The target is the minor tail protein gp31 C-terminal domain-containing protein.

Target sequence: MADLLVGYDPAQPAGSRFSPEVRAEIAEVAPDNIENGSVTTAKLANDAVTGDKLAPGAVGSAEIAQNGVASTNLASDAVTTTKLADDAVTAAKAGLGVPTAHDASGNPISIDFVPITAAAYGAISSPDPNTIYLISDT

Starting binder: SEKRIKIGKEDLDPSKDLKISFEKDDIEKVVTIPKELAKELGLFNGVEVIPEDNEPIIIRPLN

Predicted structure:
């Protein structure tokens, strides 16, 4: 068998013992760094990026597409009060709120609340005596 | 009627939910209207409560 070995000098410092030609071939076939963009989708197996591979803060708002978090991605109770900044839920998102009724002892009273215009209330032929009509000025 | 409750604008605080106490059918009721709803309905400009027995309860702007 012919031996094609070239350029190994043990007298040289570590990292310089192979000839420049051998080091160039090693760098060609087994580079010691990863170029930007060289890790493509095809090079990543399914599940290659696990949670422990992601540093804290690695996934910020720029990494999550618009609508990237669907309702099915959120467990029940996932969004707690401390997760919401002040004013994060606007009146338009929460609605106008729900009126309540209680007795003098603080026990809930079951009663309906109907926000309604004065004109629409006047058009009701039989208003419900167990309902609170909240008349608007419009 | 003497059961009507009138609360002037000067006695209302639009930074808080609107809380009104009244009696109807011999039961004292404490009603809380969220401030955003009360603002939408104009109730912080003055509010009137009409809690006549055996009639619907009406809560409306005072003028």
């Amino acid at each position: 068998m012919a031996d094609l070995l070239v350029g190994y000098d043990p007298a040289q410092p570590a990292g310089s013992r192979f000839s420049p030609e051998v080091r160039a071939e090693i760098a060609e076939v087994a580079p010691d760094n990863i170029e930007n963009g060289s890790v493509t989708t095809a090079k990543l197996a399914n599940d290659a990026v696990t949670g422990d591979k992601l540093a804290p803060g690695a996934v910020g708002s720029a990494e999550i597409a618009q609508n990237g978090v669907a309702s099915t991605n959120l467990a029940s109770d996932a969004v707690t009060t401390t997760k919401l900044a002040d004013d994060a839920v606007t009146a338009a998102k929460a609605g106008l709120g729900v009126p309540t009724a209680h007795d003098a002892s603080g026990n809930p009273i079951s009663i309906d609340f109907v926000p309604i215009t004065a004109a629409a209330y006047g058009a009701i032929s039989s208003p419900d005596p167990n309902t609170i009509y909240l008349i608007s000025d419009t | 009627s003497e059961k009507r409750i009138k609360i002037g604008k000067e006695d209302l605080d639009p930074s808080k939910d609107l809380k009104i106490s009244f009696e109807k059918d011999d039961i004292e009721k404490v009603v809380t209207i969220p401030k955003e709803l009360a603002k939408e309905l104009g109730l912080f400009n003055g509010v009137e409560v009409i809690p006549e027995d055996n009639e619907p309860i009406i809560i409306r702007p005072l003028n």

Every structure and outcome here comes from prediction, with no binding measured.

Q: The starting binder is the current lead. Its E28 touches target A104, K29 touches I109, E55 grazes P129, and I57 contacts I132 while making backbone hydrogen bonds to T131 and Y133. Does E28R+K29F+E55L+I57H push predicted affinity up or down?

A: Down, by a lot. The mutant has no reliable modelled placement. The swaps alter two separate binding strands, and no single one can be blamed.

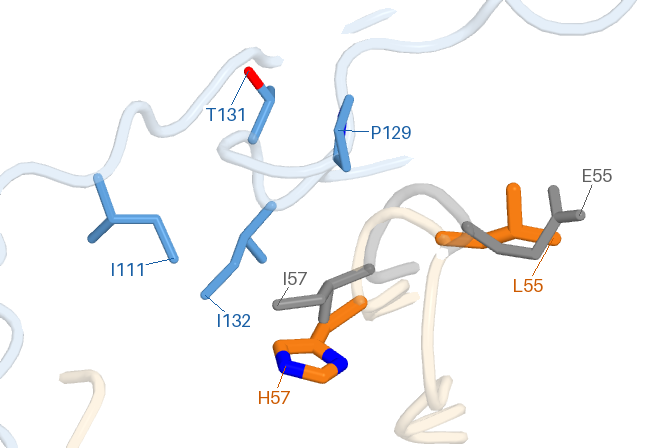
Binder swaps I57H and E55L near target I111, P129, T131 and I132, with old side chains gray, new ones orange and target residues blue. The close-ups each come from a single predicted structure, whose polar contacts are dashed; the text goes by what most predictions agree on, which may be fewer bonds.

Q: The binder's loop residue P56 rests against target P127, D128, P129 and Y133. Weaker or stronger in prediction: the binder with P56T?

A: Weaker. Threonine keeps Y133 and hydrogen-bonds to the D128 backbone, while binder E55 gains a backbone bond to target N130. These bonds may not repay the lost packing against the target's loop.

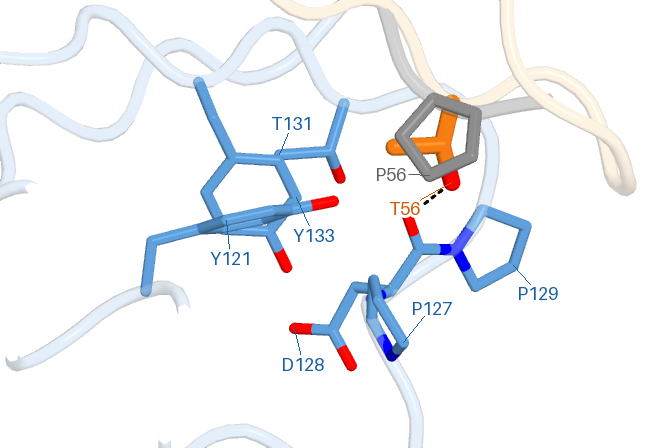
P56T beside target P127, D128, P129 and Y133.

Q: Binder P34, in the loop before the first helix, lies against target G97, V98 and P99. True or false: P34M is predicted to favor binding.

A: False; it is predicted to disfavor binding severely, leaving no trustworthy complex. Proline's rigid ring probably both fits this stretch of target and shapes the entry to the helix.

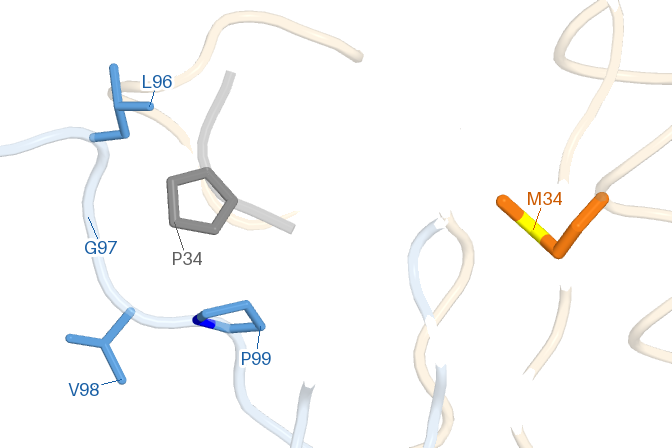
P34M, overlaid on the earlier design's pose, near target L96 to P99.

Q: Binder strand residue I59 contacts target I132 and L134, with backbone bonds to Y133 and I135. What is I59V likely to do to modelled binding?

A: Likely nothing. Valine loses I132 but keeps L134 and the backbone bonds, probably because it is also hydrophobic, branched and suited to strands. The lead stays.

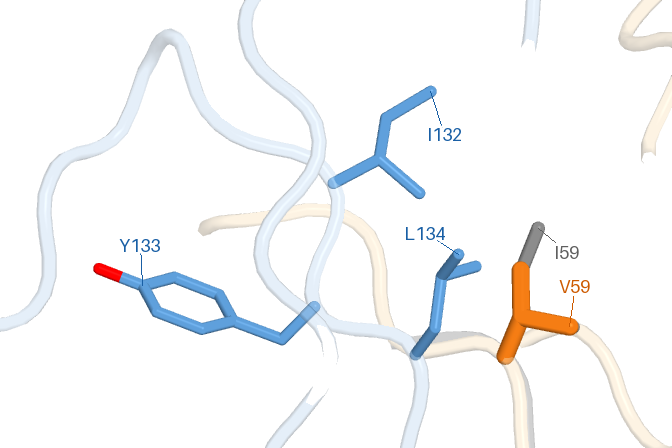
I59V beside target I132, Y133 and L134.

Q: Binder E36 touches target L96, P56 meets P127 to P129 and Y133, I58 touches Y121, and R60 touches I135. Would you expect E36M+P56W+I58Y+R60F to raise or lower affinity?

A: Lower it, and the predicted drop is large. M36 and F60 keep the old partners, W56 meets P127, T131 and Y133, and Y58 adds Y133 and I135. Binder E28 also gains a backbone bond to target A104. The contacts do not explain the drop, though neighboring aromatic rings may crowd the strand.

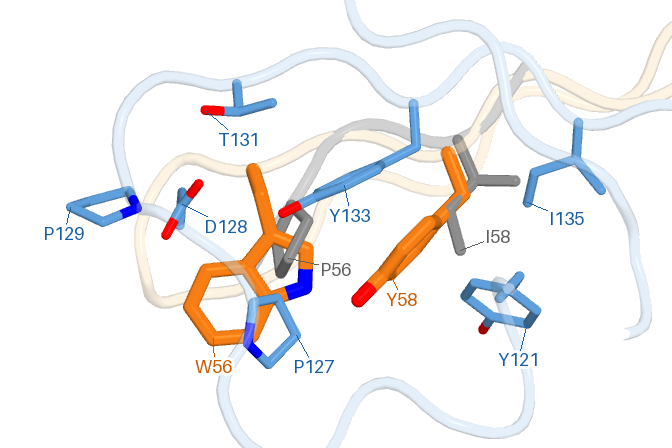
P56W and I58Y near target Y121, P127, Y133 and I135.

Q: Binder strand residue K29 leans on target I109. With K29Y, is predicted binding weaker or stronger?

A: Stronger, and this mutant becomes the current lead. Y29 touches the same isoleucine, whose nonpolar side chain plausibly suits an aromatic face better than a flexible, charged lysine. Phenylalanine appeared here in the first mutant, but other swaps obscured its effect.

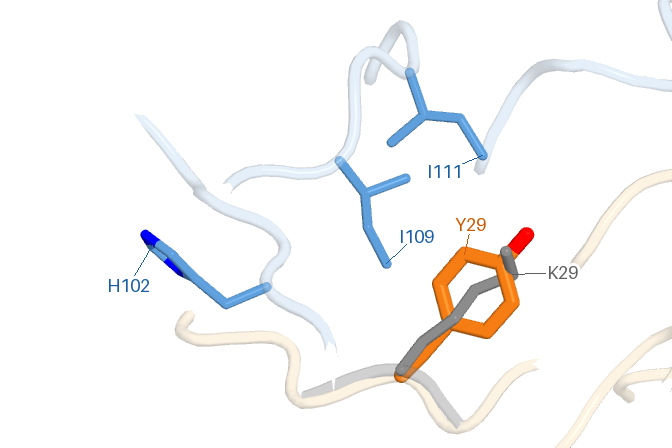
K29Y near target H102, I109 and I111.

Q: Binder P56 still sits against target P127 to P129 and Y133. True or false: relative to the current lead, P56Q would favor modelled binding.

A: False; predicted binding is about unchanged, so the swap is not kept. Glutamine holds on to P127 and Y133 and hydrogen-bonds to Y121, which may offset losing D128 and P129.

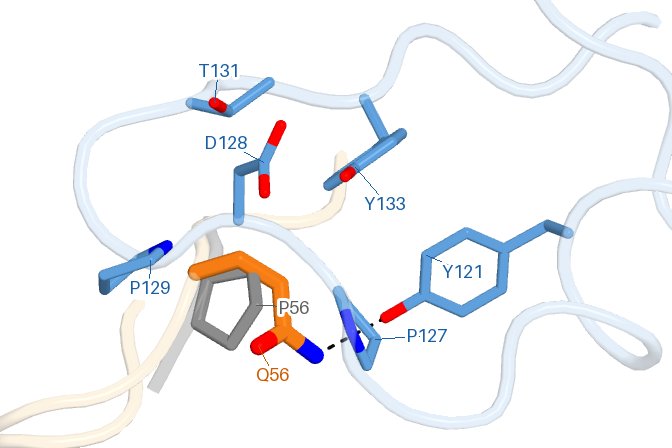
P56Q near target Y121, P127 and Y133.

Q: Binder I59 touches target I132 and L134 and pairs with the Y133 and I135 backbone. What should I59V do to predicted binding now that Y29 is present?

A: Likely nothing, and isoleucine stays. Again only the I132 contact goes, suggesting that the backbone pairing and L134 matter more.

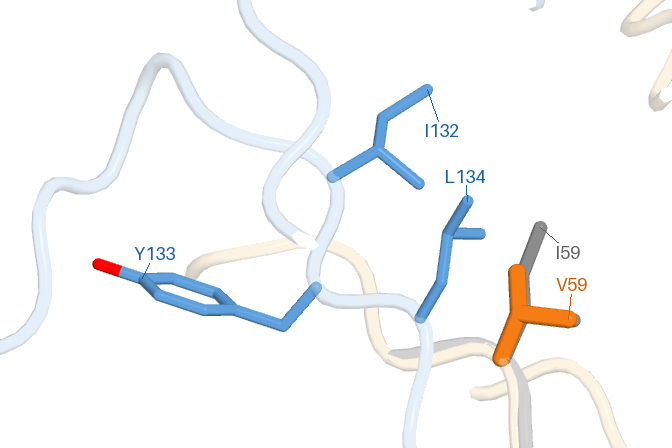
I59V against target I132 to L134.

Q: Binder P34 lies along target G97 to P99. In your view, does P34W move computed affinity up or down?

A: Down. Tryptophan keeps G97 but reaches toward A91 and A94 instead of V98 and P99. Binder L37 loses its backbone bond to target L96, and E40 loses touch with that leucine. Replacing proline seems to unseat the adjoining helix.

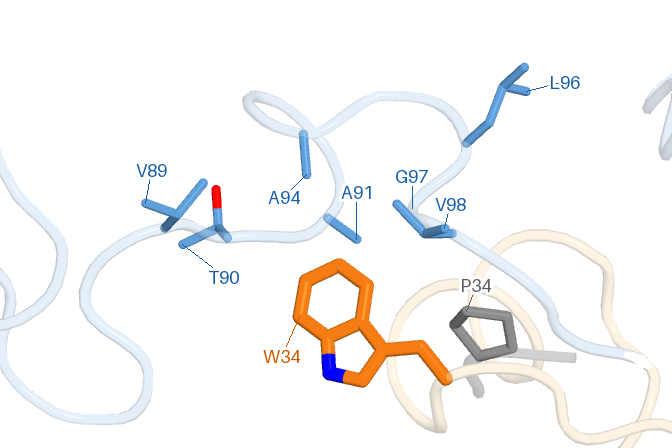
P34W near target A91, A94, G97 and V98.

Q: Binder K24 grazes target P129, E36 touches L96, G42 grazes D137, and I57 contacts I132 while pairing with T131 and Y133. Weaker or stronger, as modelled: K24E+E36K+G42P+I57A?

A: Weaker. E24 has no lasting contact, K36 keeps L96, P42 meets D137, and binder I58 gains target I135. A57 only brushes its former partners and loses the backbone bonds. That loosened strand is a plausible cause, though no mutant isolates it.

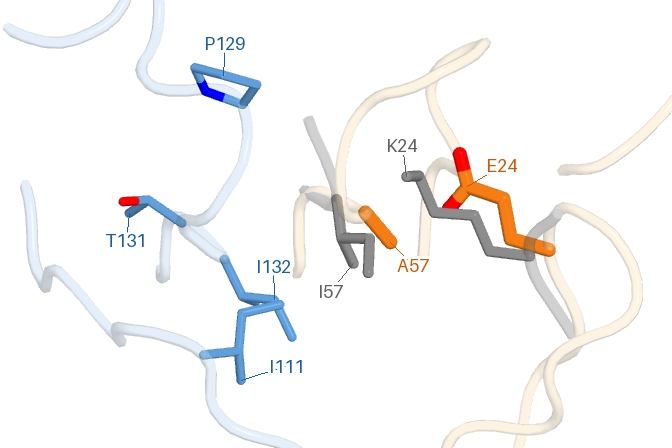
I57A and K24E near target I111, P129, T131 and I132.

Q: Binder E36, on the first helix, touches target L96. True or false: E36S is expected to favor binding.

A: False; binding is predicted to be unaffected, and the lead stays. Serine still touches L96, so that contact apparently needs neither glutamate's length nor its charge.

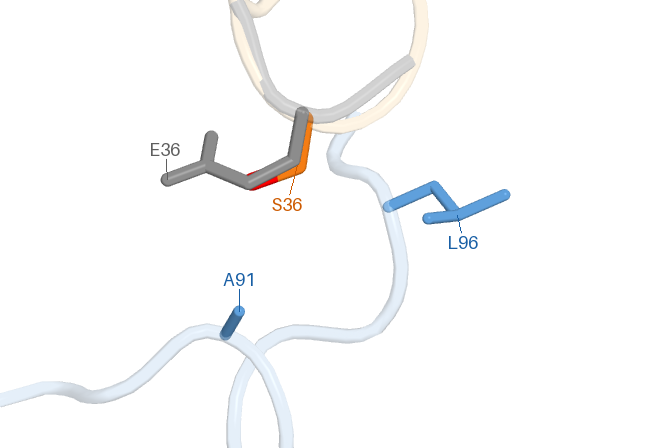
E36S near target A91 and L96.

Q: Binder P34 lies on target G97 to P99, N45 grazes D137, P56 meets P127 to P129 and Y133, and P61 covers I135 to D137. What is P34L+N45F+P56A+P61G likely to do to predicted binding?

A: Likely diminish it greatly; no dependable binding arrangement emerges. Removing three prolines may loosen the backbone. Losing P34 is a suspect given the earlier single swaps, but its share is unknown.

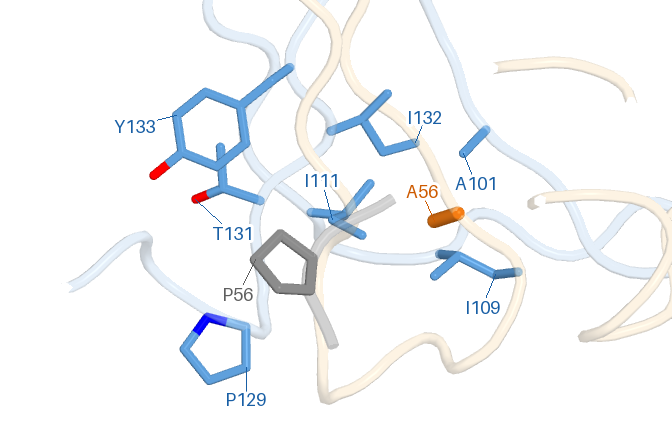
P56A, overlaid on the earlier design's pose, near target P129, T131, I132 and Y133.

Q: Binder V30 pairs with the backbone of target H102, and L37 bonds to the L96 backbone while touching L96 and P99. P56 meets P127 to P129 and Y133, and I57 lies along T131 to Y133. Does V30R+L37Q+P56T+I57K send predicted affinity up or down?

A: Neither direction, it seems, so the lead stays. R30 keeps its pairing and adds a bond to the A104 backbone, while Q37 keeps its packing but loses its bond. T56 touches Y121, P127 and Y133 and bonds to the D128 and T131 backbone. K57 touches I111 and I132, bonds to the P129 backbone and pairs with Y133 but no longer T131. Binder F22, D53 and N54 gain target I132, Y121 and P127, respectively. Gains and losses may simply cancel.

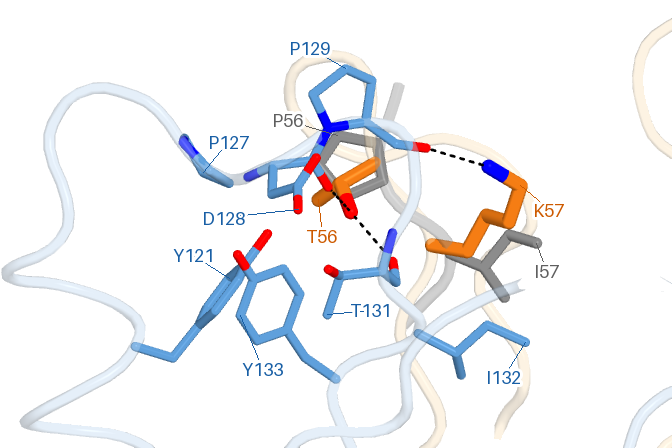
P56T and I57K near target Y121, P127 to P129 and T131 to Y133.

Q: Binder V30 pairs with target H102, E36 touches L96, L37 holds L96 and P99, and E55 grazes P129. Is V30T+E36I+L37V+E55I computed to bind more weakly or more strongly?

A: More weakly. T30 and I36 keep their partners, and I55 makes no lasting contact. V37 loses P99 and the L96 backbone bond, while binder L41 loses target S136 and I57 its bond to T131. Isoleucine and valine branch close to the backbone, which suits helices poorly and may contribute.

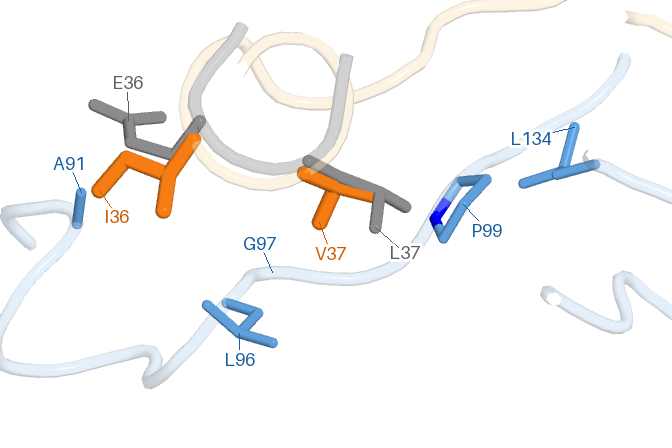
L37V and E36I near target A91, L96, P99 and L134.

Q: Binder E36 touches target L96, loop residue F44 has no regular target contact, P56 meets P127 to P129 and Y133, and I57 contacts I132 while pairing with T131 and Y133. True or false: E36D+F44L+P56Q+I57V would favor predicted binding.

A: True, and all four swaps join Y29 in the current lead. D36 and V57 preserve their contacts, L44 stays off the target, and Q56 bonds to Y121 while touching P127 and Y133. Binder L41 gains target P115, and I58 gains I135, suggesting snugger seating. P56Q alone was neutral, so the gain probably involves the other swaps, though none can be singled out.

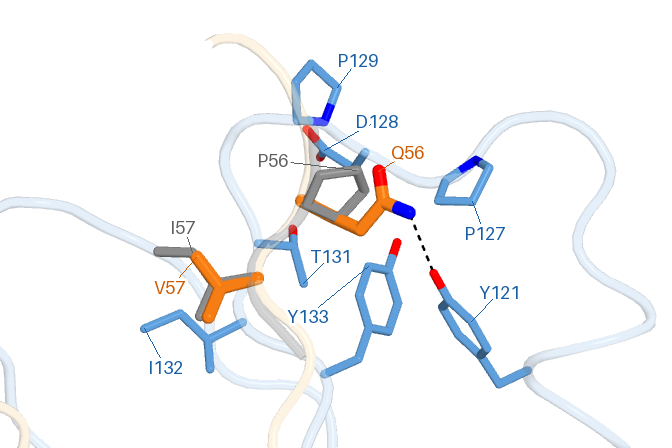
P56Q and I57V near target Y121, P127 and T131 to Y133.

Q: Binder T32 pairs with target T100, and P34 lies on G97 to P99. L41 touches P115, L134 and S136 and bonds to the D137 backbone, while L43 grazes I135. What would you expect T32V+P34V+L41V+L43V to do to binding?

A: Likely diminish it sharply, as the prediction finds no convincing placement. Losing the proline and shortening the leucines could each disturb the helix and its flanking loops.

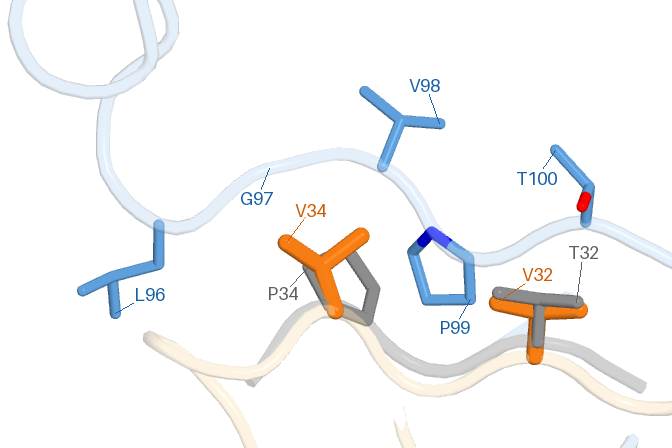
P34V and T32V, overlaid on the earlier design's pose, near target L96 to T100.

Q: Binder F22 grazes target I132, P34 lies on G97 to P99, L37 holds L96 and P99, and E40 touches L96. Which way does F22R+P34R+L37I+E40R push modelled affinity?

A: Far down, with no credible pose to inspect. Arginines seem poorly matched to these nonpolar partners, and P34 is gone again, but the causes cannot be separated.

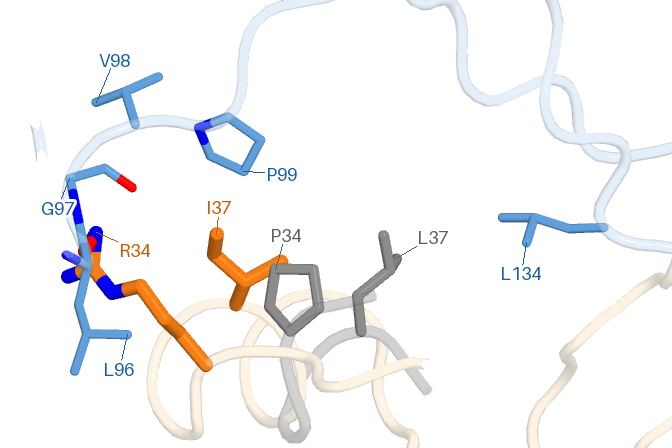
P34R and L37I, overlaid on the earlier design's pose, near target L96 to P99 and L134.

Q: Binder strand residue R60 rests against target I135. Weaker or stronger in prediction: the binder with R60Y?

A: Weaker. Tyrosine still touches I135, so the contacts do not explain the loss. An aromatic ring beside a target isoleucine helped at binder position 29, but that is evidently no general rule.

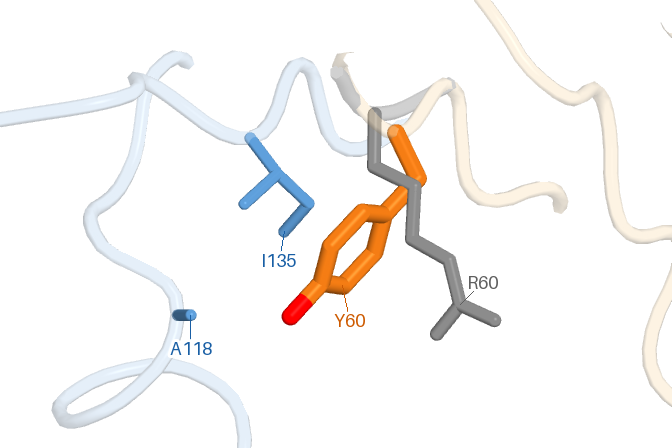
R60Y near target A118 and I135.

Q: Binder L43, in a loop after the first helix, only skims target I135. True or false: L43Q is predicted to favor binding.

A: False; it strongly disfavors predicted binding, and the complex cannot be placed reliably. So light a contact hardly explains that. Leucine may instead support the binder's own hydrophobic core, where a polar amide would fit badly.

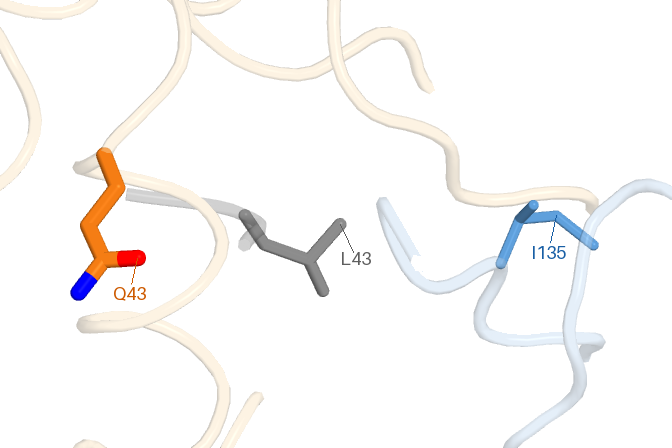
L43Q, overlaid on the earlier design's pose, near target I135.

The best design overall carries K29Y+E36D+F44L+P56Q+I57V. It has a confidently modelled interface and is predicted to bind far better than the start.

Final binder: SEKRIKIGKEDLDPSKDLKISFEKDDIEYVVTIPKDLAKELGLLNGVEVIPEDNEQVIIRPLN

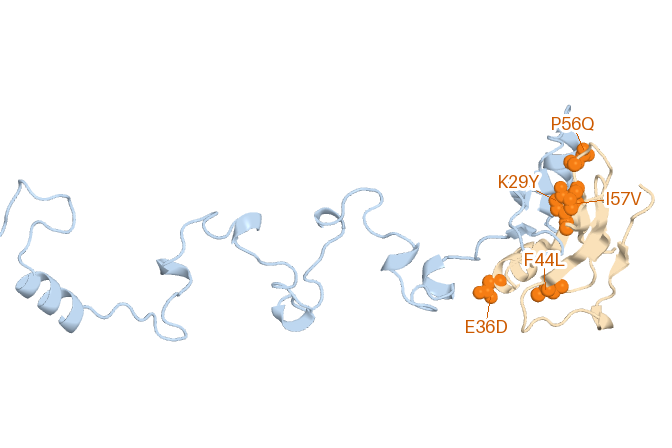
The final complex, with the target pale blue, the binder pale orange and side chains that differ from the start shown as orange spheres.

For this target, the predictions favor a binder that pairs with two strands and covers the nonpolar surface around them. Binder V30 and T32 bond to the backbone of target H102 and T100, with V31 against F113 and tyrosine preferred to lysine at 29, against I109. Binder positions 57 and 59 pair with target T131, Y133 and I135. Valine or isoleucine serves at either, while I58 covers target Y121 and I135.

Between those binder strands, the predictions favor proline at 34 against target G97 to P99, leucine at 37 against L96 and P99, and leucine at 41 against P115 and L134. Position 36 accepts small polar or acidic side chains, and 56 accepts proline or glutamine.

They argue against replacing binder P34, making L43 polar, putting tyrosine at 60 or introducing threonine alone at 56. With less certainty, because the swaps came in groups, they also discourage alanine at 57 and a cluster of aromatics at 56, 58 and 60. Extra contacts alone do not ensure better predicted binding.